# Antibody Fv designs against a protein kinase domain-containing protein

The starting design is an antibody Fv that sits on the strands and adjoining loops of its target, a protein kinase domain-containing protein (possibly just one domain of it).

Target sequence: MINHGKVRSTEKPENILIDEKSVWVHTNIEPICETIDEHEFNGYEYDMIQYDKDEYIKYITENQNQQITDVQLALVEIYESMGV

Starting Fv: VH: QVQLQESGPGLVAPSQSLSITCTVSGFSLTSYSVNWVRQPPGKGLEWLGMIYWDDYPSYNSALKSRLSISKDNSKSQVFLKMNSLHTDDTARYYCARFPQFQRNYWGQGTTVTVSS VL: DIVLTQSPASLSASVGETVTITCRASGNIGGNLAWYQQKQGKSPQLLVYYAGILADGVPSRFSGSGSGTQYSLKINSLQPDDFGSYYCQHTFPLYTFGGGTKLEIK

In silico complex, binder last:
Amino acid sequence: MINHGKVRSTEKPENILIDEKSVWVHTNIEPICETIDEHEFNGYEYDMIQYDKDEYIKYITENQNQQITDVQLALVEIYESMGV
Amino acid sequence: QVQLQESGPGLVAPSQSLSITCTVSGFSLTSYSVNWVRQPPGKGLEWLGMIYWDDYPSYNSALKSRLSISKDNSKSQVFLKMNSLHTDDTARYYCARFPQFQRNYWGQGTTVTVSS
Amino acid sequence: DIVLTQSPASLSASVGETVTITCRASGNIGGNLAWYQQKQGKSPQLLVYYAGILADGVPSRFSGSGSGTQYSLKINSLQPDDFGSYYCQHTFPLYTFGGGTKLEIK
């Protein structure tokens, strides 16, 4: 995993971009503008992280397992609050 | 596939105007900006200007008085016009999509010779 | 307009040497800088993007670095195929090139 930090582009990035070797993850995408010659150039600033494809699979698998666990815990709490 | 192709006159007389067409495929001109670059023989790359996806043109300030960039989104064509040609305007002219995301795309370029 | 000043304008070096080319911007460009290699008679080829990210297929002996107004391209252990011209380019929101550096075999 390589964290490239904040980057800028003139077009909105895809959240996930897959190329031949890597999965690029773009987060915290915020619009920015820069004025040149009274024209407002709209662009984007965001965080860019590069994964190997095997790293990305591991990353999403771990996140999916955590989300499932969180939902299961929430359901138990809801059922207990209902007195069933 | 993203492709750009320049088409120009080849030979032009001094004091006349240059017109070059860039035909694009594989992307929409309403989503991406297109740039013009030239390179005189044996010299460096010179950015001429661009047309932004919202139709706004911007120019190299040193050449602005002689340049006009326009496009036709429905025909996937970008146009460069340069007035008042001099022999120093002899160059290879490129259209290009300068990247975001580690990719750029250049046409093959078209050579324009300004000579009597 | 941002002005990019490359140094040196030309450079002679031998195969196996390490060289560094610099690019100075007239204002802070925030790492929005690319490097290109151009061999005679060919279109420019992207080497580095966002100041330090190598393009696909570029050998690891190439590296880019810098921030703010100061940037460099380093080529370790020069190979015969590395001789040609090199350009830096500002990449957001507009696009300008440095004057170029011609790298010649000694």

Numbering is sequential along each chain. Antibody residues are marked heavy or light, and all others are the target's. Heavy CDR-H3 lies against Ser9 to Pro13 and Trp24, while light CDR-L2 covers His4, Val7 and Arg8. Light CDR-L3 stretches from Arg8 to Ile36 and Phe41, meeting heavy CDR-H2 at Phe41. All structures and outcomes here come from computer prediction, and nothing has been measured in an experiment.

Design 1. Heavy Asp54, in CDR-H2 with no steady target contact, goes to Phe, and light Leu94, which rests on Phe41, goes to Lys. Predicted binding is greatly reduced, and the start remains the current lead. No reliable pose emerges. Lysine may suit the aromatic neighbour poorly, but the two effects cannot be separated.

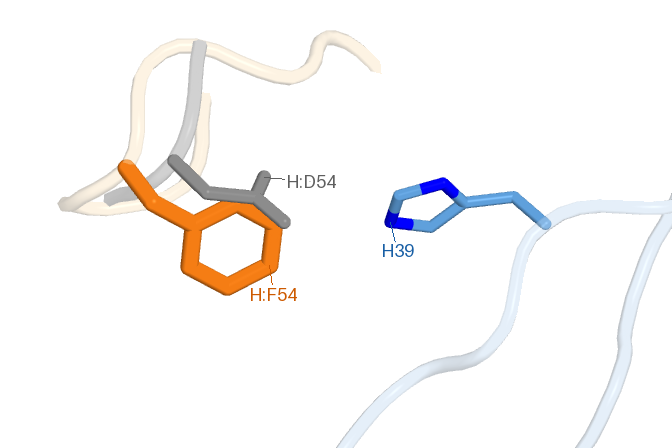
Heavy Asp54 to Phe near His39, overlaid on the earlier pose, with the old side chain gray, the new one orange and target residues blue. These views use one predicted model apiece and draw its polar contacts as dashes; a bond that most other predictions lack is treated as absent in the text.

Design 2. Light Ile53, a CDR-L2 residue lying against His4, is mutated to Asp. This reduces predicted binding and is dropped. The pose is uncertain, but a short, charged side chain plausibly cannot replace isoleucine's nonpolar packing.

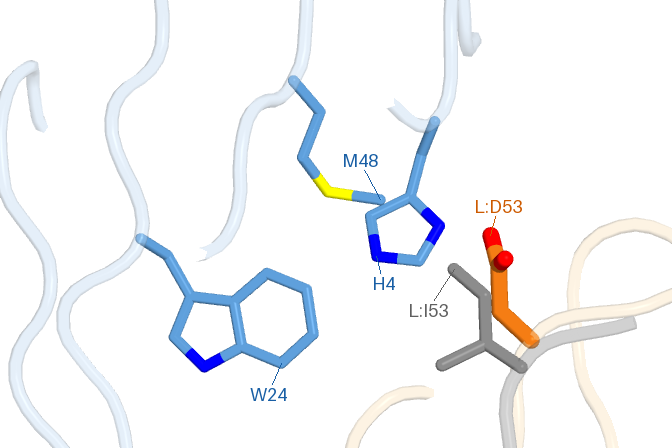
Light Ile53 to Asp, overlaid on the earlier pose, with His4, Trp24 and Met48.

Design 3. Heavy Ser58 in CDR-H2, which only grazes Phe41, goes to Asp. With predicted binding essentially unchanged, the current lead stays. The aspartate hydrogen-bonds to His39, while light Tyr50 loses its packing on Arg8, so gains and losses may cancel.

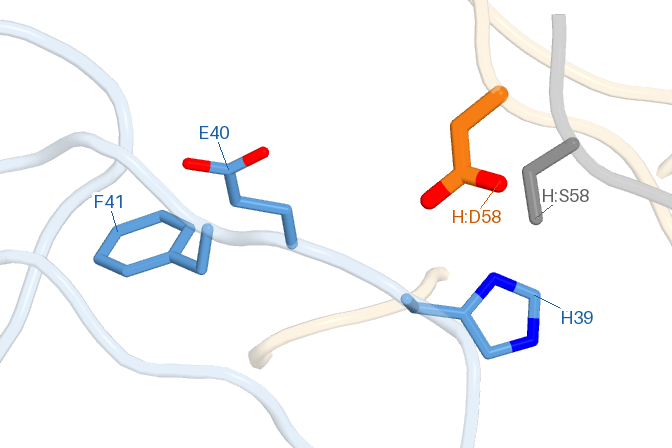
Heavy Ser58 to Asp, with His39, Glu40 and Phe41.

Design 4. Heavy Tyr52 to Glu replaces a CDR-H2 ring that lies against Phe41. Predicted binding is reduced, and the tyrosine stays. The complex cannot be placed with confidence. Glutamate probably gives up aromatic packing while bringing negative charge to an already acidic stretch of the target.

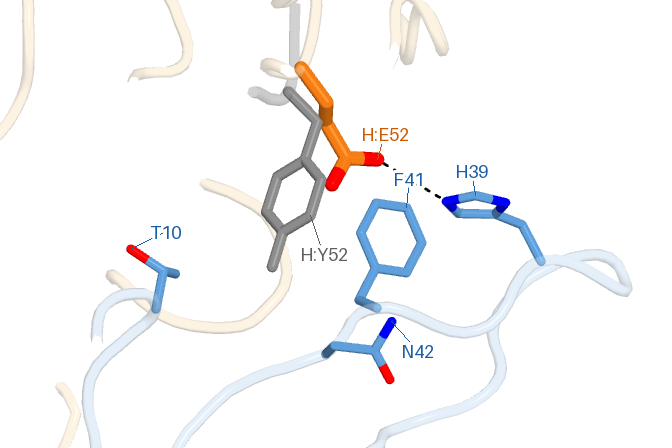
Heavy Tyr52 to Glu, with Thr10, His39, Phe41 and Asn42.

Design 5. Heavy Phe101, which contacts Lys12 and Pro13 from CDR-H3, goes to Pro. Predicted binding is improved, making this the current lead. The proline merely brushes Tyr46, but neighbouring heavy Gln102 gains packing on Leu17 and a hydrogen bond to His26. Although some contacts elsewhere are lost, proline may hold the loop in a better-fitting shape.

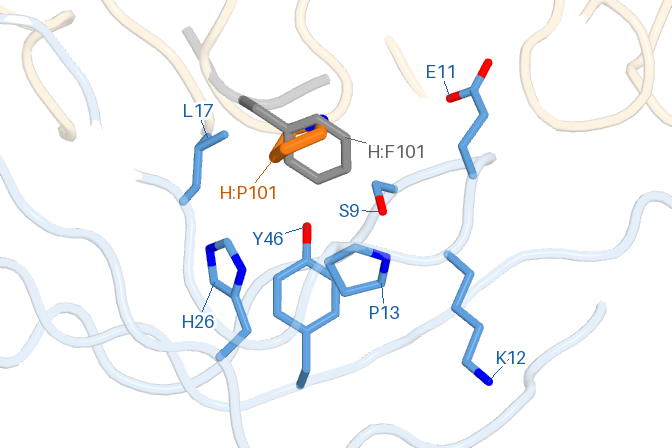
Heavy Phe101 to Pro, with Lys12, Pro13, Leu17, His26 and Tyr46.

Design 6. Light Asn28, in CDR-L1 without a steady contact, goes to Arg, and light Pro93, which sits against Glu34, Ile36 and Phe41, goes to Ser. The pair sharply reduces predicted binding and is discarded. No dependable pose results. Losing proline's packing is a plausible cause, though this design does not isolate it.

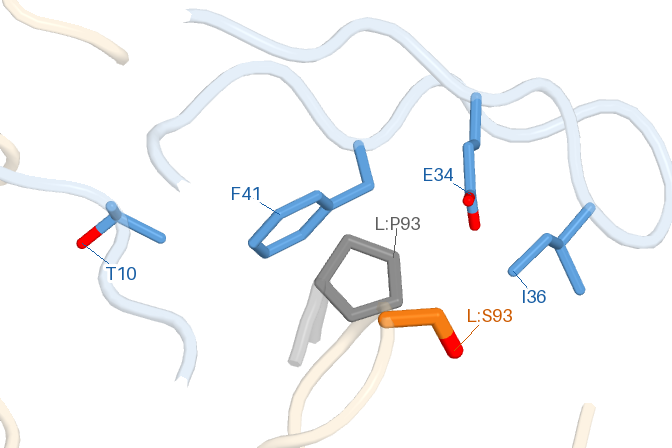
Light Pro93 to Ser, with Thr10, Glu34, Ile36 and Phe41.

Design 7. Heavy Arg103 in CDR-H3 goes to Gly. The arginine lies along Leu17, hydrogen-bonds to the Ile18 backbone and forms a salt bridge with Asp19. Predicted binding is reduced, so the current lead stands. Glycine makes no steady contact, suggesting that this acidic edge favors a long, positive side chain.

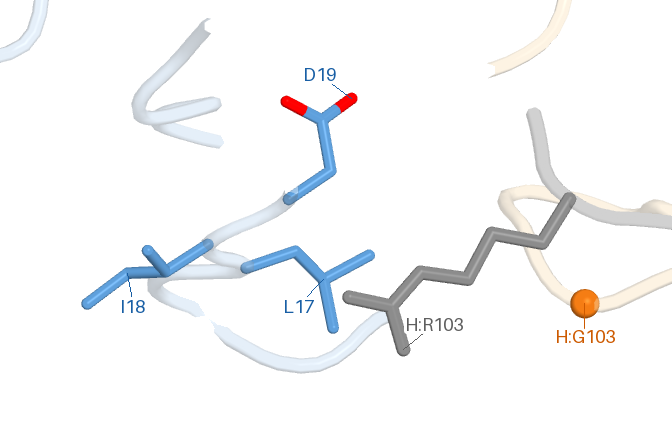
Heavy Arg103 to Gly, with Leu17, Ile18 and Asp19.

Design 8. Light Tyr49, a framework residue hydrogen-bonded to the Arg8 backbone, goes to Phe. Light Phe92, which covers Arg8 to Thr10, Ile32 and Gly43, goes to Trp. Together they improve predicted binding, and both enter the current lead. Light Phe49 settles against nonpolar Trp24 and Met48. Light Trp92 keeps the old packing and adds a hydrogen bond to Glu34, which its ring NH allows. Either or both could explain the gain.

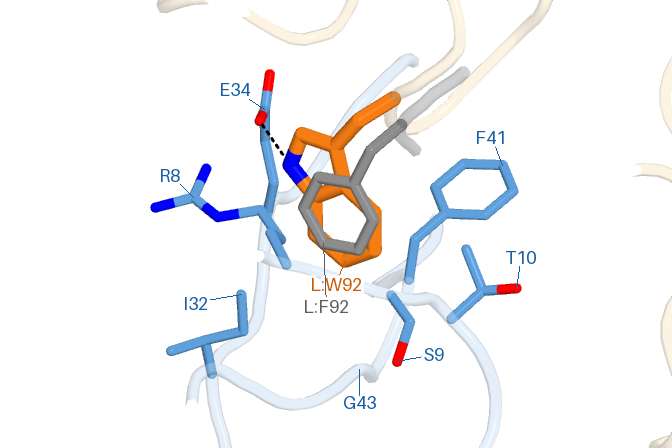
Light Phe92 to Trp, with Arg8, Ser9, Thr10, Ile32, Glu34 and Gly43.

Design 9. Light Pro93 to Ser is made alone, at the CDR-L3 contact with Glu34, Ile36 and Phe41. Predicted binding is strongly reduced, and proline is retained. The pose shifts, and serine touches only Ile36. The proline ring likely both fills this patch and braces the loop.

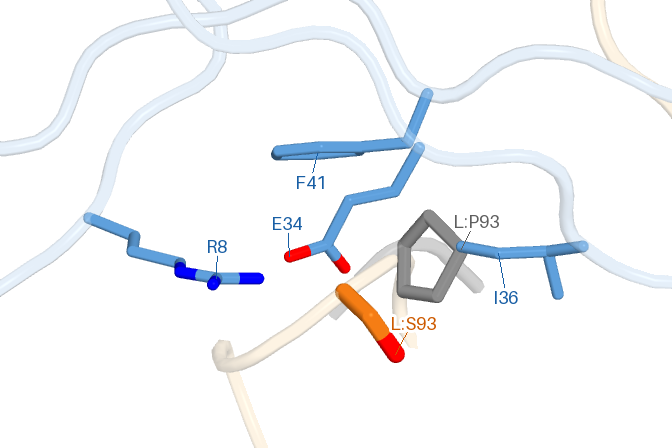
Light Pro93 to Ser, with Arg8, Glu34, Ile36 and Phe41.

Design 10. Heavy Gln102, which contacts Leu17, Trp24 and Met48 and hydrogen-bonds to His26, goes to Pro. Predicted binding is about the same, and the mutation is not adopted. Proline keeps only the Leu17 and Trp24 contacts, suggesting that the His26 bond is dispensable.

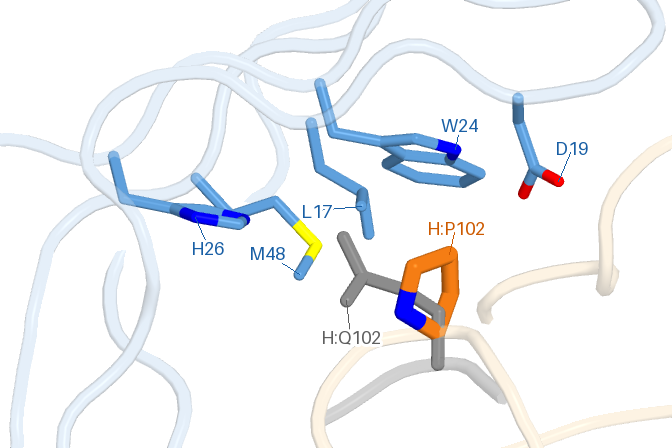
Heavy Gln102 to Pro, with Leu17, Trp24, His26 and Met48.

Design 11. Heavy Pro99, a CDR-H3 residue with no steady target contact, goes to Gly. The result is improved predicted binding and a new current lead. The glycine backbone hydrogen-bonds to Thr10 and Glu11, including their main chain. Glycine has the backbone NH that proline lacks, and its flexibility probably lets the loop approach closely. Heavy Asp54 also gains a bond to His39.

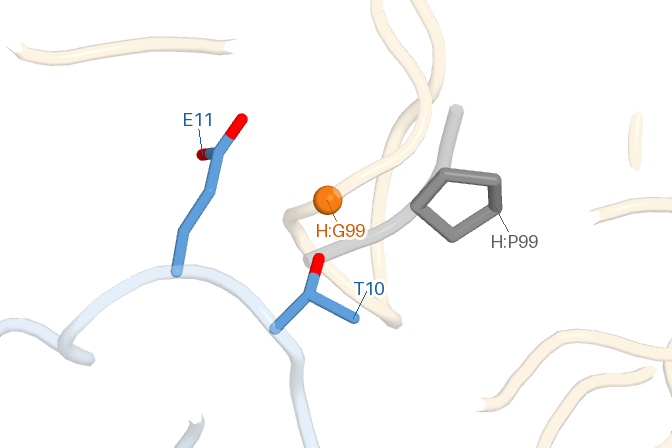
Heavy Pro99 to Gly, with Thr10 and Glu11 and the old binder overlaid on the new pose.

Design 12. Heavy Gln102 to Pro is combined with light Pro93 to Ser. The former position contacts Leu17, Trp24, His26 and Met48, and the latter Glu34, Ile36 and Phe41. Predicted binding is reduced, and neither is kept. The proline holds Leu17 and Trp24, the serine only Ile36, and heavy Met50 and heavy Tyr52 leave Phe41. The earlier single mutations point to the serine as the likelier cause.

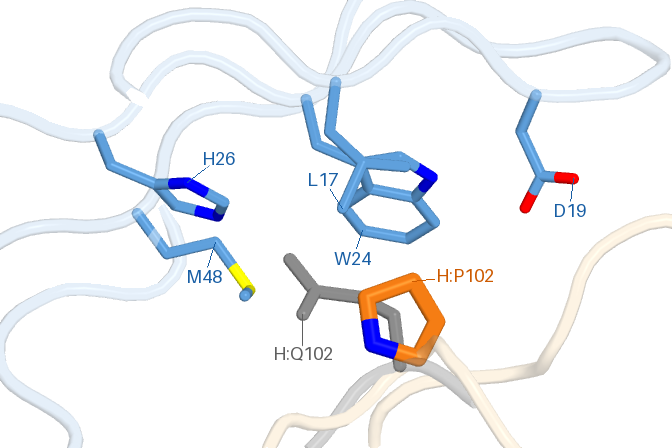
Heavy Gln102 to Pro, with Leu17, Asp19, Trp24, His26 and Met48.

Design 13. Light Pro93, still against Glu34, Ile36 and Phe41, alone goes to Ser, now with heavy Gly99 present. Predicted binding is greatly reduced, so the current lead holds. Serine again reaches only Ile36, and heavy Met50 and heavy Tyr52 lose Phe41. The proline seems to support how both chains enclose that ring.

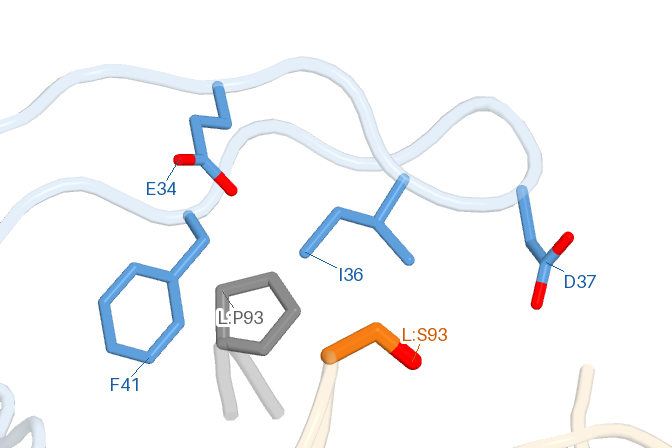
Light Pro93 to Ser, with Glu34, Ile36, Asp37 and Phe41.

Design 14. Heavy Asp54, now hydrogen-bonded to His39, goes to Thr. The mutation reduces predicted binding and is set aside. Threonine makes no steady contact, and heavy Met50 and heavy Tyr52 come off Phe41. The carboxylate's bond to histidine may help seat CDR-H2.

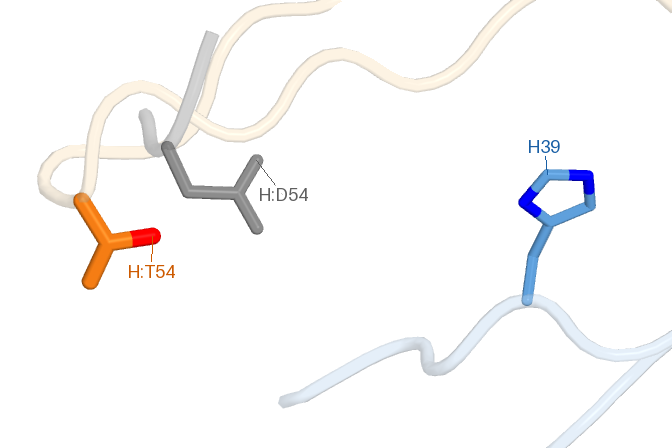
Heavy Asp54 to Thr, with His39.

Design 15. Heavy Ser58, in slight contact with Phe41, goes to Arg. Predicted binding is effectively unchanged, and serine stays. Arginine lies against Phe41 and hydrogen-bonds to the Glu40 backbone, but heavy Met50 loses Phe41 and heavy Asp54 loses His39. As with aspartate here, new contacts appear to be offset elsewhere.

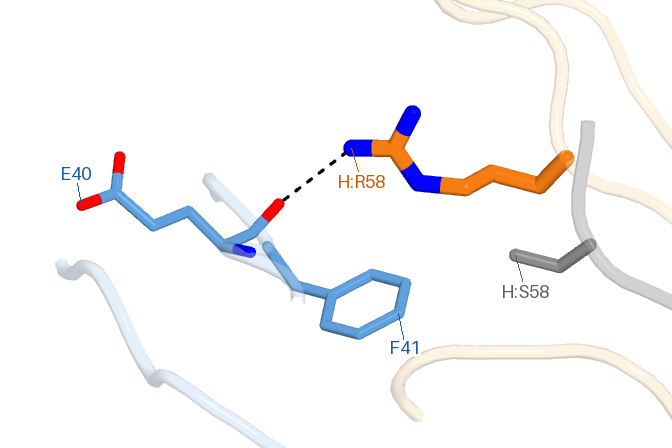
Heavy Ser58 to Arg, with Glu40 and Phe41.

The best overall is design 11, carrying heavy Pro99 to Gly, heavy Phe101 to Pro, light Tyr49 to Phe and light Phe92 to Trp. Its predicted binding is greatly improved over the start, and its interface is modelled with confidence.

Final Fv: VH: QVQLQESGPGLVAPSQSLSITCTVSGFSLTSYSVNWVRQPPGKGLEWLGMIYWDDYPSYNSALKSRLSISKDNSKSQVFLKMNSLHTDDTARYYCARFGQPQRNYWGQGTTVTVSS VL: DIVLTQSPASLSASVGETVTITCRASGNIGGNLAWYQQKQGKSPQLLVFYAGILADGVPSRFSGSGSGTQYSLKINSLQPDDFGSYYCQHTWPLYTFGGGTKLEIK

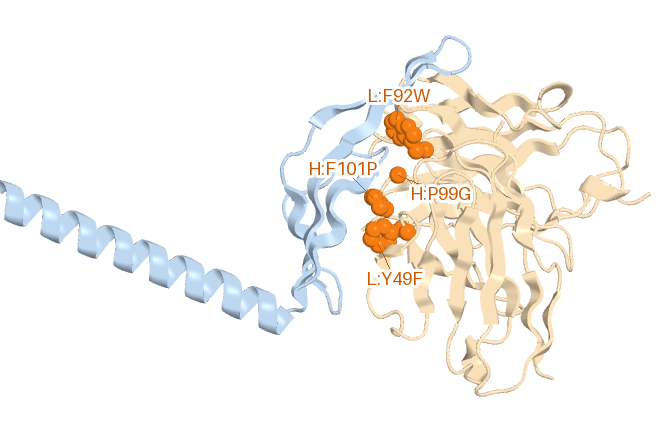
The final complex, with the target pale blue, the binder pale orange and side chains that differ from the start as orange spheres.

The predictions favor a binder that surrounds Phe41 and neighbouring Ile36 with rings and nonpolar side chains, notably light Pro93 and heavy Tyr52, with light Leu94 alongside. In CDR-H3 they favor heavy Gly99 for backbone bonds to Thr10 and Glu11, heavy Pro101 apparently for shape, and a long cation, heavy Arg103, at Asp19. His39 suits the carboxylate of heavy Asp54. Light Phe49 on Trp24 and Met48 and light Trp92 beside Glu34 are favored as a pair.

Heavy position 58 accepts either charge and heavy position 102 accepts proline, without predicted gain. The predictions argue against acids at heavy 52 or light 53, glycine at heavy 103, threonine at heavy 54 and, most consistently, serine at light 93.